The target is a bacterial coil-containing protein, or possibly one domain of it. Its binding site is almost entirely helical and mixes hydrophobic patches with charged, mostly acidic, side chains. The binder is a 121-residue nanobody.

Target sequence: MSEEVIKELEQRMAEIETLKSELWEQGQYDPMMEAEYWDCQIVIKQMKEGDQADVSDLEQKKHNGMIAAQQQIHKAAQEKK

Starting nanobody: EVQLVESGGGVVQPGRSLRLSCAASGFHFMFYTMHWVRQAPGKGLEWIGNISMRGTTFYNPSLKSLVTISRDDSTNTLYLQMNSLRAEDTAIYYCARSHFSSLDPSLFDYWGKGTLVTVSS

Computed backbone of the complex, before any changes:
């Protein structure tokens, strides 16, 4: 069983949430952190349920999070101009 | 022990293409975001791009049209394809691992020793 990898991915998710919260308070947005957070969730689900697990909801959350972060970067750049 | 070893560097004529490799060992390569970074003579580090554990890529906008990053998890190998090379692409090229996706090189925990690419006539 891949419990060691699952624990590592769960810890990575927690670290991303902490850093994301701090960076968003400073107006810093990172689509890559959004992508990795949800990729951790997807991989954990696949390890627990099998490679064919339905991850479509998680894929949508990944997409939405990346878009939201990218939109904030674009908004911040326009405000500087 | 985490090891990253770049290869494929050398002297190449302007306008040519070059593919660099990074052999990874000592960790679960498929679960990590991997990065390429370069340093031209007398300059600071310039982030080229990365590739996530599920294959999502991000690139430095100034280099996006010139580079492609790929990975082969079955051989634990990271690749950088560079096209239409110019003299300004002369640099030491490094691969690096991050614990999670970030643009900040201070968050990259393991680095290779680098491979030199010289673009010269």
């Amino acid at each position: 069983m891949s419990e060691e990898v699952i624990k590592e991915l769960e810890q990575r998710m927690a670290e991303i949430e902490t850093l994301k919260s701090e960076l968003w308070e400073q107006g810093q947005y990172d689509p890559m952190m959004e992508a990795e957070y949800w990729d951790c969730q997807i991989v954990i689900k696949q390890m627990k349920e099998g490679d064919q697990a339905d991850v479509s909801d998680l894929e949508q959350k990944k997409h939405n999070g990346m878009i939201a972060a990218q939109q904030q970067i674009h908004k911040a750049a326009q405000e500087k101009k | 022990e985490v090891q990253l070893v770049e290869s494929g560097g050398g002297v190449v004529q302007p306008g040519r293409s070059l593919r660099l490799s990074c052999a990874a060992s000592g960790f679960h390569f498929m679960f990590y975001t991997m990065h390429w970074v370069r340093q031209a003579p007398g300059k600071g580090l310039e982030w080229i791009g990365n590739i996530s554990m599920r294959g999502t890529t991000f690139y430095n906008p100034s280099l996006k049209s010139l580079v492609t990053i790929s990975r082969d998890d079955s051989t634990n190998t990271l690749y950088l394809q560079m096209n239409s090379l110019r003299a300004e692409d002369t640099a030491i090229y490094y691969c690096a691992r991050s614990h999670f996706s970030s643009l900040d090189p201070s968050l990259f925990d393991y680095w290779g020793k680098g491979t030199l690419v010289t673009v010269s006539s």

Structures and binding outcomes alike are in silico predictions from a model of the interface, not measurements. Residues are numbered sequentially along each chain, with no antibody scheme. Each design is made from the parent, the best variant so far, and compared with it.

At the start, the nanobody's CDR1 lies against target V5, E8, R12 and V43. CDR2 places M53 and R54 around target D39, with R54 also reaching E59. In CDR3, F100 rests on target I16, L19 and E36, while S101 and L103 cover target M32.

Design 1, Y32->D/M53->F, is predicted to bind far worse than the starting nanobody. In the parent, Y32 hydrogen-bonds to target E8 and M53 fits against target L9, D39 and C40. The variant cannot be placed reliably, so its contacts are unknown. Aspartate may be repelled by E8, and a rigid ring may not fit where methionine does, but this design cannot separate the two effects.

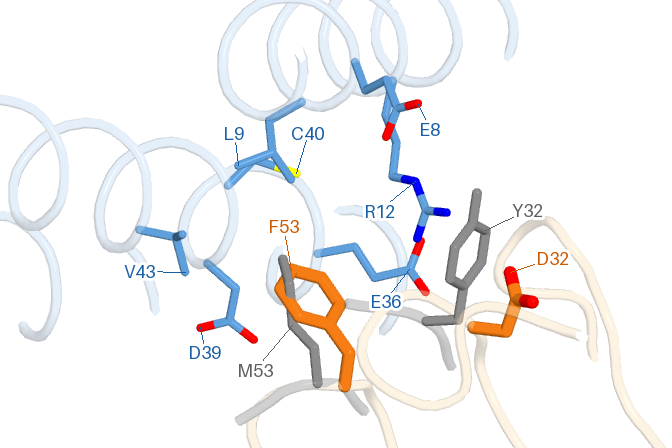
Y32->D/M53->F near target E8, L9, D39 and C40, with old side chains in gray, new ones in orange and target residues in blue. Here and below, any dashes link polar atoms that lie close in one sampled model; some don't hold up in repeat predictions, and the text doesn't count them.

With R54->E/S101->F, design 2, predicted affinity falls steeply. The parent's R54 forms salt bridges with target D39 and E59, and its S101 hydrogen-bonds to target E36. No dependable binding mode emerges for the variant. An acid between acids is a plausible cause, as is added bulk beside E36, and neither change can be blamed alone.

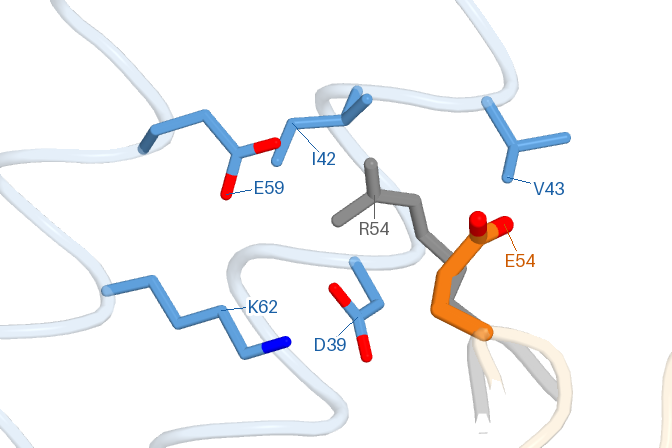
R54->E, with the variant laid onto the parent's pose, among target D39, I42, V43, E59 and K62.

Design 3 carries F31->I in CDR1 and is a better predicted binder. Phenylalanine spans target V5 and V43, whereas isoleucine settles against V5, E8 and L9 and keeps the backbone hydrogen bond to R12. The compact, branched side chain seems to suit this helix face. Binder H28 also gains contact with target V5, and F100 with target E15, while T56 loses its hydrogen bond to target K62 and F58 leaves target P31 and M66. This design becomes the parent.

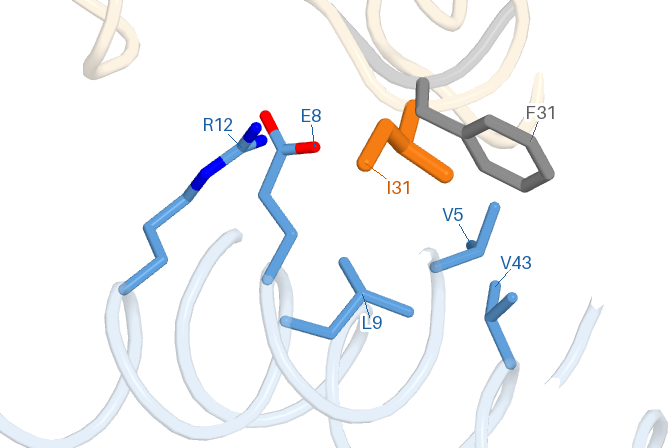
F31->I beside target V5, E8, L9, R12 and V43.

In design 4, I31->Y, predicted affinity falls. Tyrosine behaves much like the earlier phenylalanine, touching target V5 and V43 and giving up E8 and L9. Hydrogen bonds appear from binder T33 to target E36 and from T56 to target K62, but apparently do not make up for isoleucine's fit along the helix.

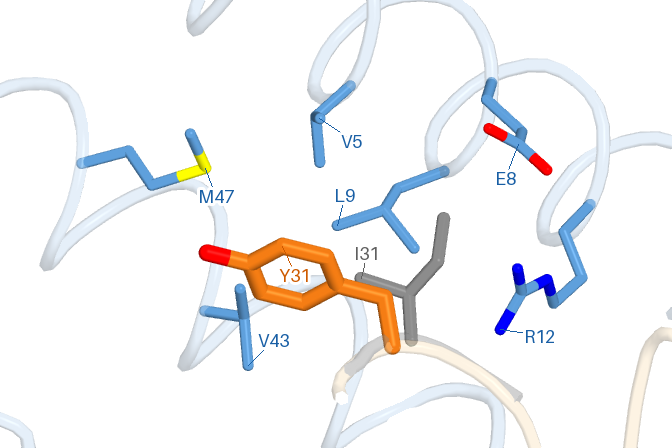
I31->Y with target V5, E8, L9, R12, V43 and M47.

R54->Y, in design 5, is predicted to be severely damaging. Arginine lies along target D39, I42 and V43 and pairs its charge with D39 and E59. Tyrosine still touches D39 and I42 and hydrogen-bonds to E59, but the salt bridges and the V43 contact disappear. A neutral ring appears to be a poor substitute for the flexible, positive side chain.

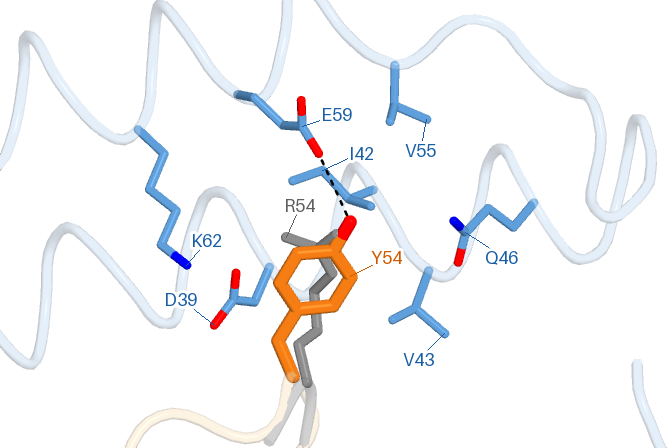
R54->Y among target D39, I42, V43, E59 and K62.

Design 6 makes the CDR3 change S101->A, and predicted affinity stays about level. Alanine retains the contact with target M32 and the backbone hydrogen bond to E36, losing only the bond from the serine hydroxyl to E36. That hydroxyl therefore seems to contribute little. With no clear gain, the parent keeps S101.

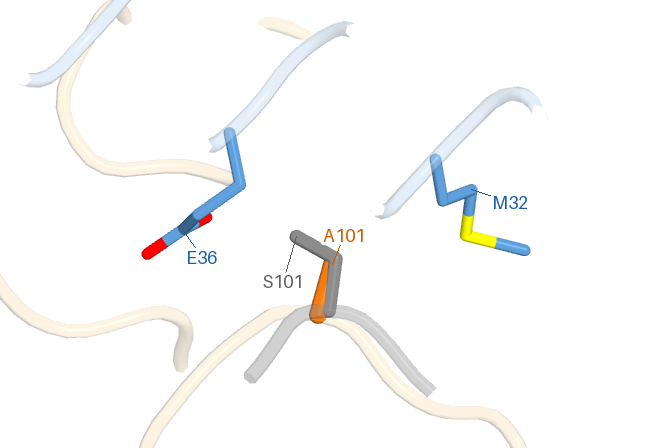
S101->A next to target M32 and E36.

H99->Y, design 7, is predicted to be tolerated, with little difference from the parent. Histidine and tyrosine each hydrogen-bond to target E15, which suggests that either polar ring can serve this glutamate. The change is not carried forward.

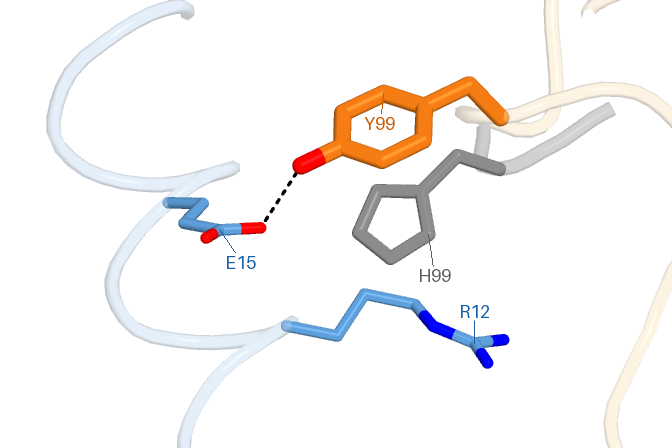
H99->Y alongside target R12 and E15.

Design 8, M53->Y, is a far poorer predicted binder. In the current parent, methionine sits among target L9, D39 and V43, and with tyrosine the model finds no convincing arrangement of the complex. The ring may be too broad and stiff for that space. This makes M53->F a reasonable suspect in design 1, though it was not tested alone.

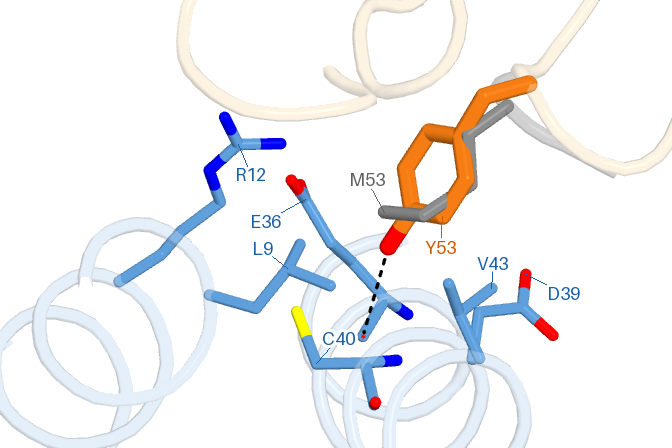
M53->Y amid target L9, R12, E36, D39, C40 and V43.

Design 9 has M53->N, and predicted affinity drops sharply. Again the nanobody has no reliable placement to inspect. Asparagine is smaller than methionine, so excess bulk cannot be the whole story at this position. A short, polar side chain probably cannot replace the hydrophobic contact with target L9 and V43.

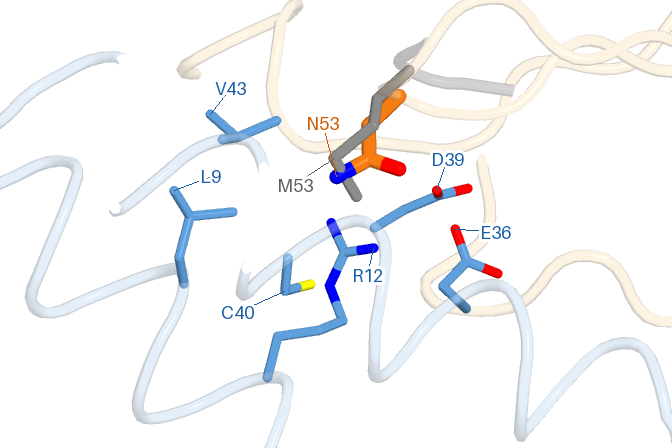
M53->N with target L9, D39, C40 and V43 around it.

With M53->Q, design 10 is predicted to bind much worse. Glutamine roughly matches methionine in length and flexibility, yet the binding mode is uncertain here too. Its amide is presumably costly to bury beside target L9 and V43. Together, the variants suggest that position 53 needs a side chain that is both slender and nonpolar.

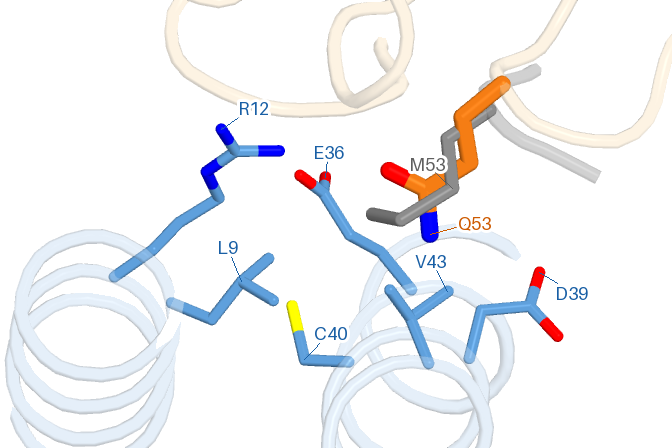
M53->Q in the neighbourhood of target L9, D39, C40 and V43.

Design 11, I31->L, is a poorer predicted binder than the parent. Leucine holds on to target V5 and L9 and the backbone hydrogen bond to R12, but no longer touches E8. Since the two side chains are isomers, shape is the likely difference: branching next to the backbone may bring isoleucine closer to the helix.

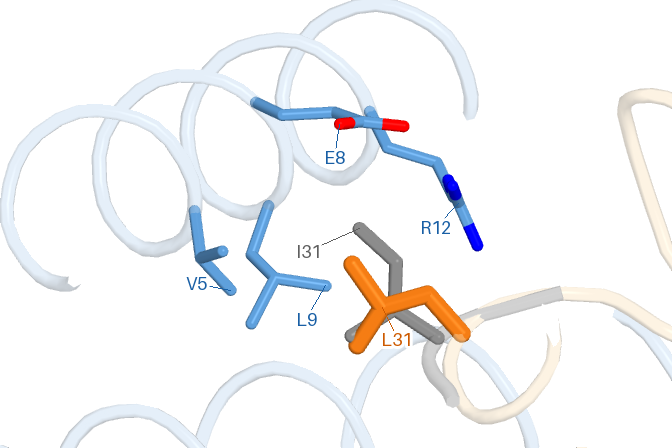
I31->L against target V5, E8, L9 and R12.

In design 12, R54->I leaves predicted affinity essentially unchanged. The salt bridges go, as do the contacts with target I42 and V43, and isoleucine rests on D39 and K62. Elsewhere, binder H28 and T56 gain hydrogen bonds to target E8 and K62 respectively, and W47 reaches target I73, while Y32 loses its packing on E8 and S101 its side-chain bond to E36. Removing a positive charge near K62 may help offset the losses. The salt bridges thus seem replaceable, although R54 stays in the parent.

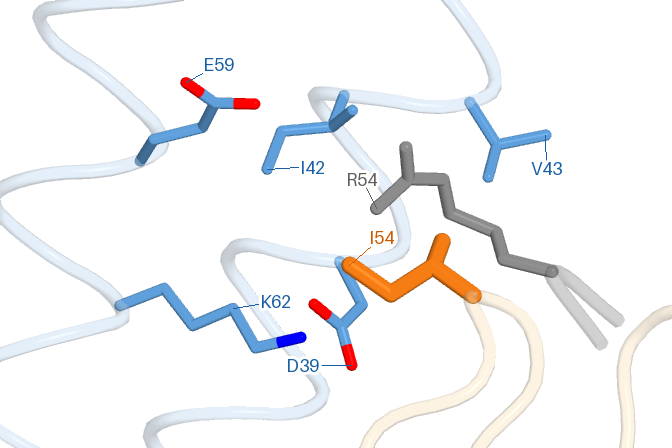
R54->I near target D39, I42, V43, E59 and K62.

R54->F gives design 13 a much lower predicted affinity. Phenylalanine touches target D39, I42 and V43 as arginine does, but forms no salt bridges, and neighbouring binder M53 loses contact with target L9. Given the isoleucine result, lost charge alone is an unlikely explanation. Both aromatic replacements seem to give up the charge pairing without finding isoleucine's alternative fit against K62.

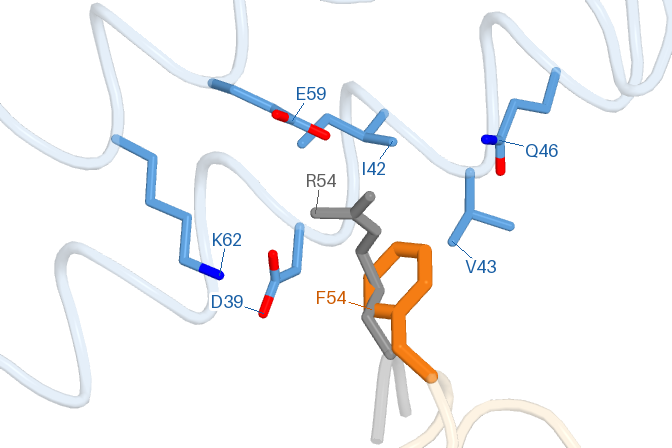
R54->F surrounded by target D39, I42, V43, Q46, E59 and K62.

Design 14 combines M30->F/L103->T, and predicted affinity rises. In CDR1, M30 has no persistent contact with the target, whereas F30 lies against target V5. In CDR3, threonine touches target M32 just as leucine does. Extra hydrophobic cover on V5 is a plausible source of the gain, but neither change is tested alone, so the credit belongs to the pair. Both pass into the new parent.

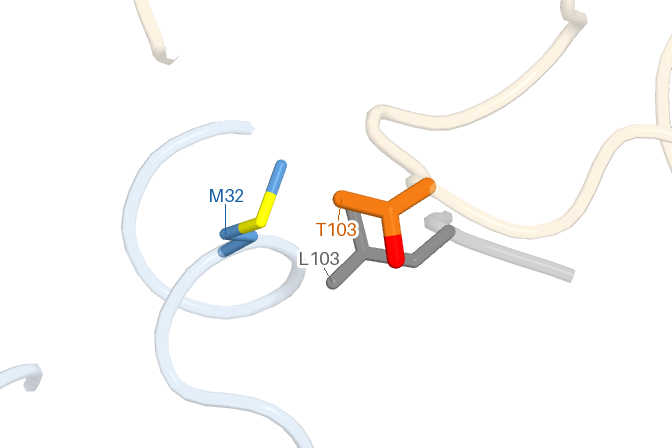
L103->T beside target M32.

Design 15, I31->F, is predicted to bind far worse. The ring touches target V5, L9, V43 and M47 but not E8, and its neighbours rearrange: binder H28 and F30 both lose target V5, F30 shifts to V43, and Y32 no longer lies against E8. The larger residue appears to draw CDR1 away from the target's first helix. Isoleucine is now favored over phenylalanine in two different backgrounds.

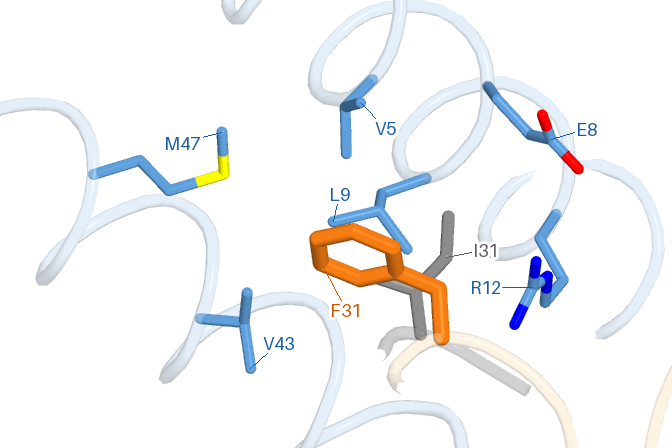
I31->F with target V5, E8, L9, R12, V43 and M47.

The CDR2 change T56->G, design 16, is predicted to be advantageous. Threonine only grazes target K62 in the parent, and glycine makes no lasting contact, so direct interactions do not explain the gain. Nearby, binder M53 trades target V43 for E36. Glycine may let the loop settle differently, though that is an inference. This design is the new parent.

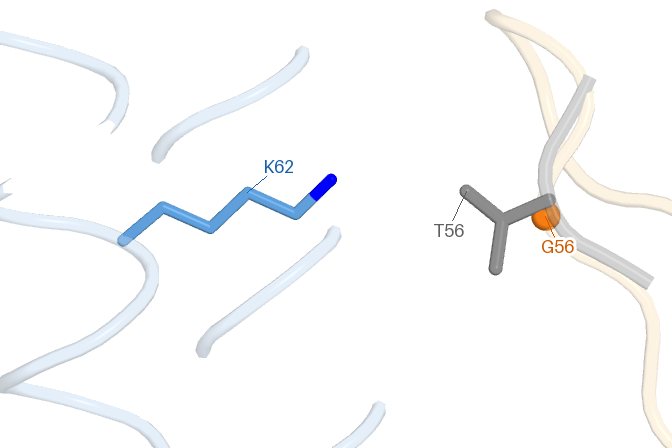
T56->G near target K62.

Design 17, F29->I/H99->K, is a much poorer predicted binder. Position 29 has no regular target contact with either residue, so any effect there is probably on the shape of CDR1. Lysine at 99 loses histidine's hydrogen bond to target E15 and only brushes R12 and E36. Binder F100 also loses target R12, R54 loses V43, and M53 moves from E36 back to V43. Either change, or both, could be responsible.

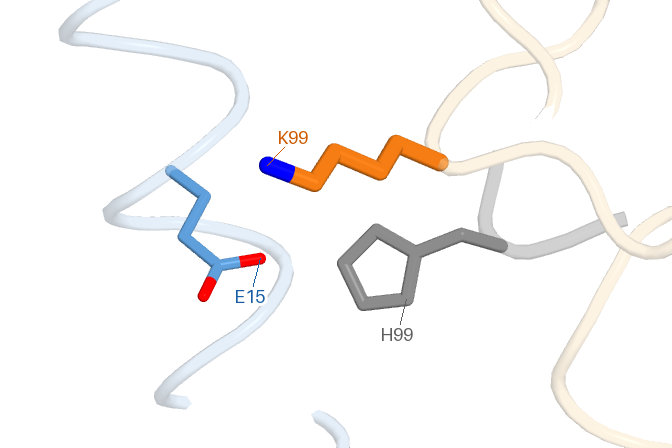
H99->K next to target E15.

With R54->E alone, design 18 is predicted to bind far worse. Glutamate still touches target D39 and I42, but loses V43 and the salt bridges to D39 and E59, and probably meets repulsion from those acids instead. Binder M53 returns from target E36 to V43, and F100 loses target M33. This change could by itself account for design 2, although the parent differs.

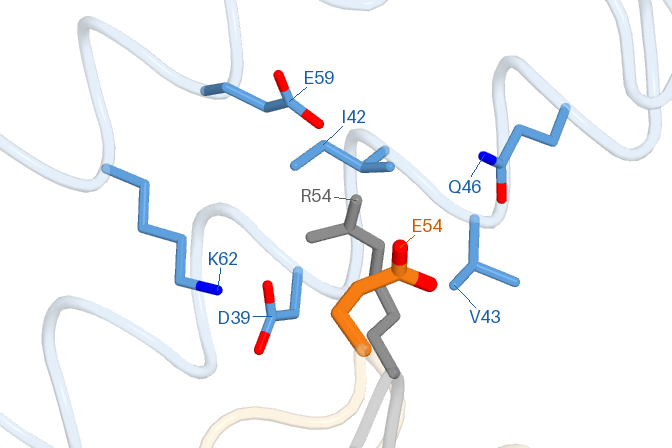
R54->E among target D39, I42, V43, Q46, E59 and K62.

The best of the series is design 16, which carries M30->F/F31->I/T56->G/L103->T. It is predicted to bind far better than the starting nanobody, and its interface is modelled with confidence.

Final nanobody: EVQLVESGGGVVQPGRSLRLSCAASGFHFFIYTMHWVRQAPGKGLEWIGNISMRGGTFYNPSLKSLVTISRDDSTNTLYLQMNSLRAEDTAIYYCARSHFSSTDPSLFDYWGKGTLVTVSS

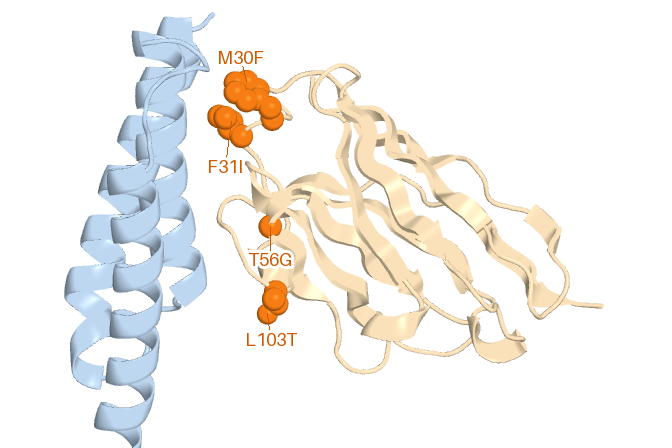
The whole final complex, with the target in pale blue, the nanobody in pale orange and side chains that differ from the start as orange spheres.

Against this target, the predictions favor closely fitted hydrophobic side chains with polar contacts around them. The patch at target V5, E8 and L9 is best served by isoleucine at binder position 31, whose backbone bonds to target R12; leucine and aromatic rings do less well. Binder H28 and F30 add cover on V5, and Y32 hydrogen-bonds to E8. F30 is supported only in combination with T103.

In CDR2, the predictions favor slender, nonpolar methionine at 53, lying against target L9, E36, D39 and C40, and strongly disfavor tyrosine or an amide there. Position 54 can be arginine, paired with target D39 and E59, or isoleucine, resting on D39 and K62. Glutamate and aromatic rings are the things to avoid at 54. Glycine is preferred to threonine at 56, despite making no steady contact itself.

In CDR3, the modelled interface accepts histidine or tyrosine at 99 as a hydrogen-bond partner for target E15. F100, never varied, spreads across target R12, E15, I16, L19 and M33. Serine or alanine suits position 101, where the backbone bonds to target E36 and the small side chain joins binder F58 and T103 in covering target M32.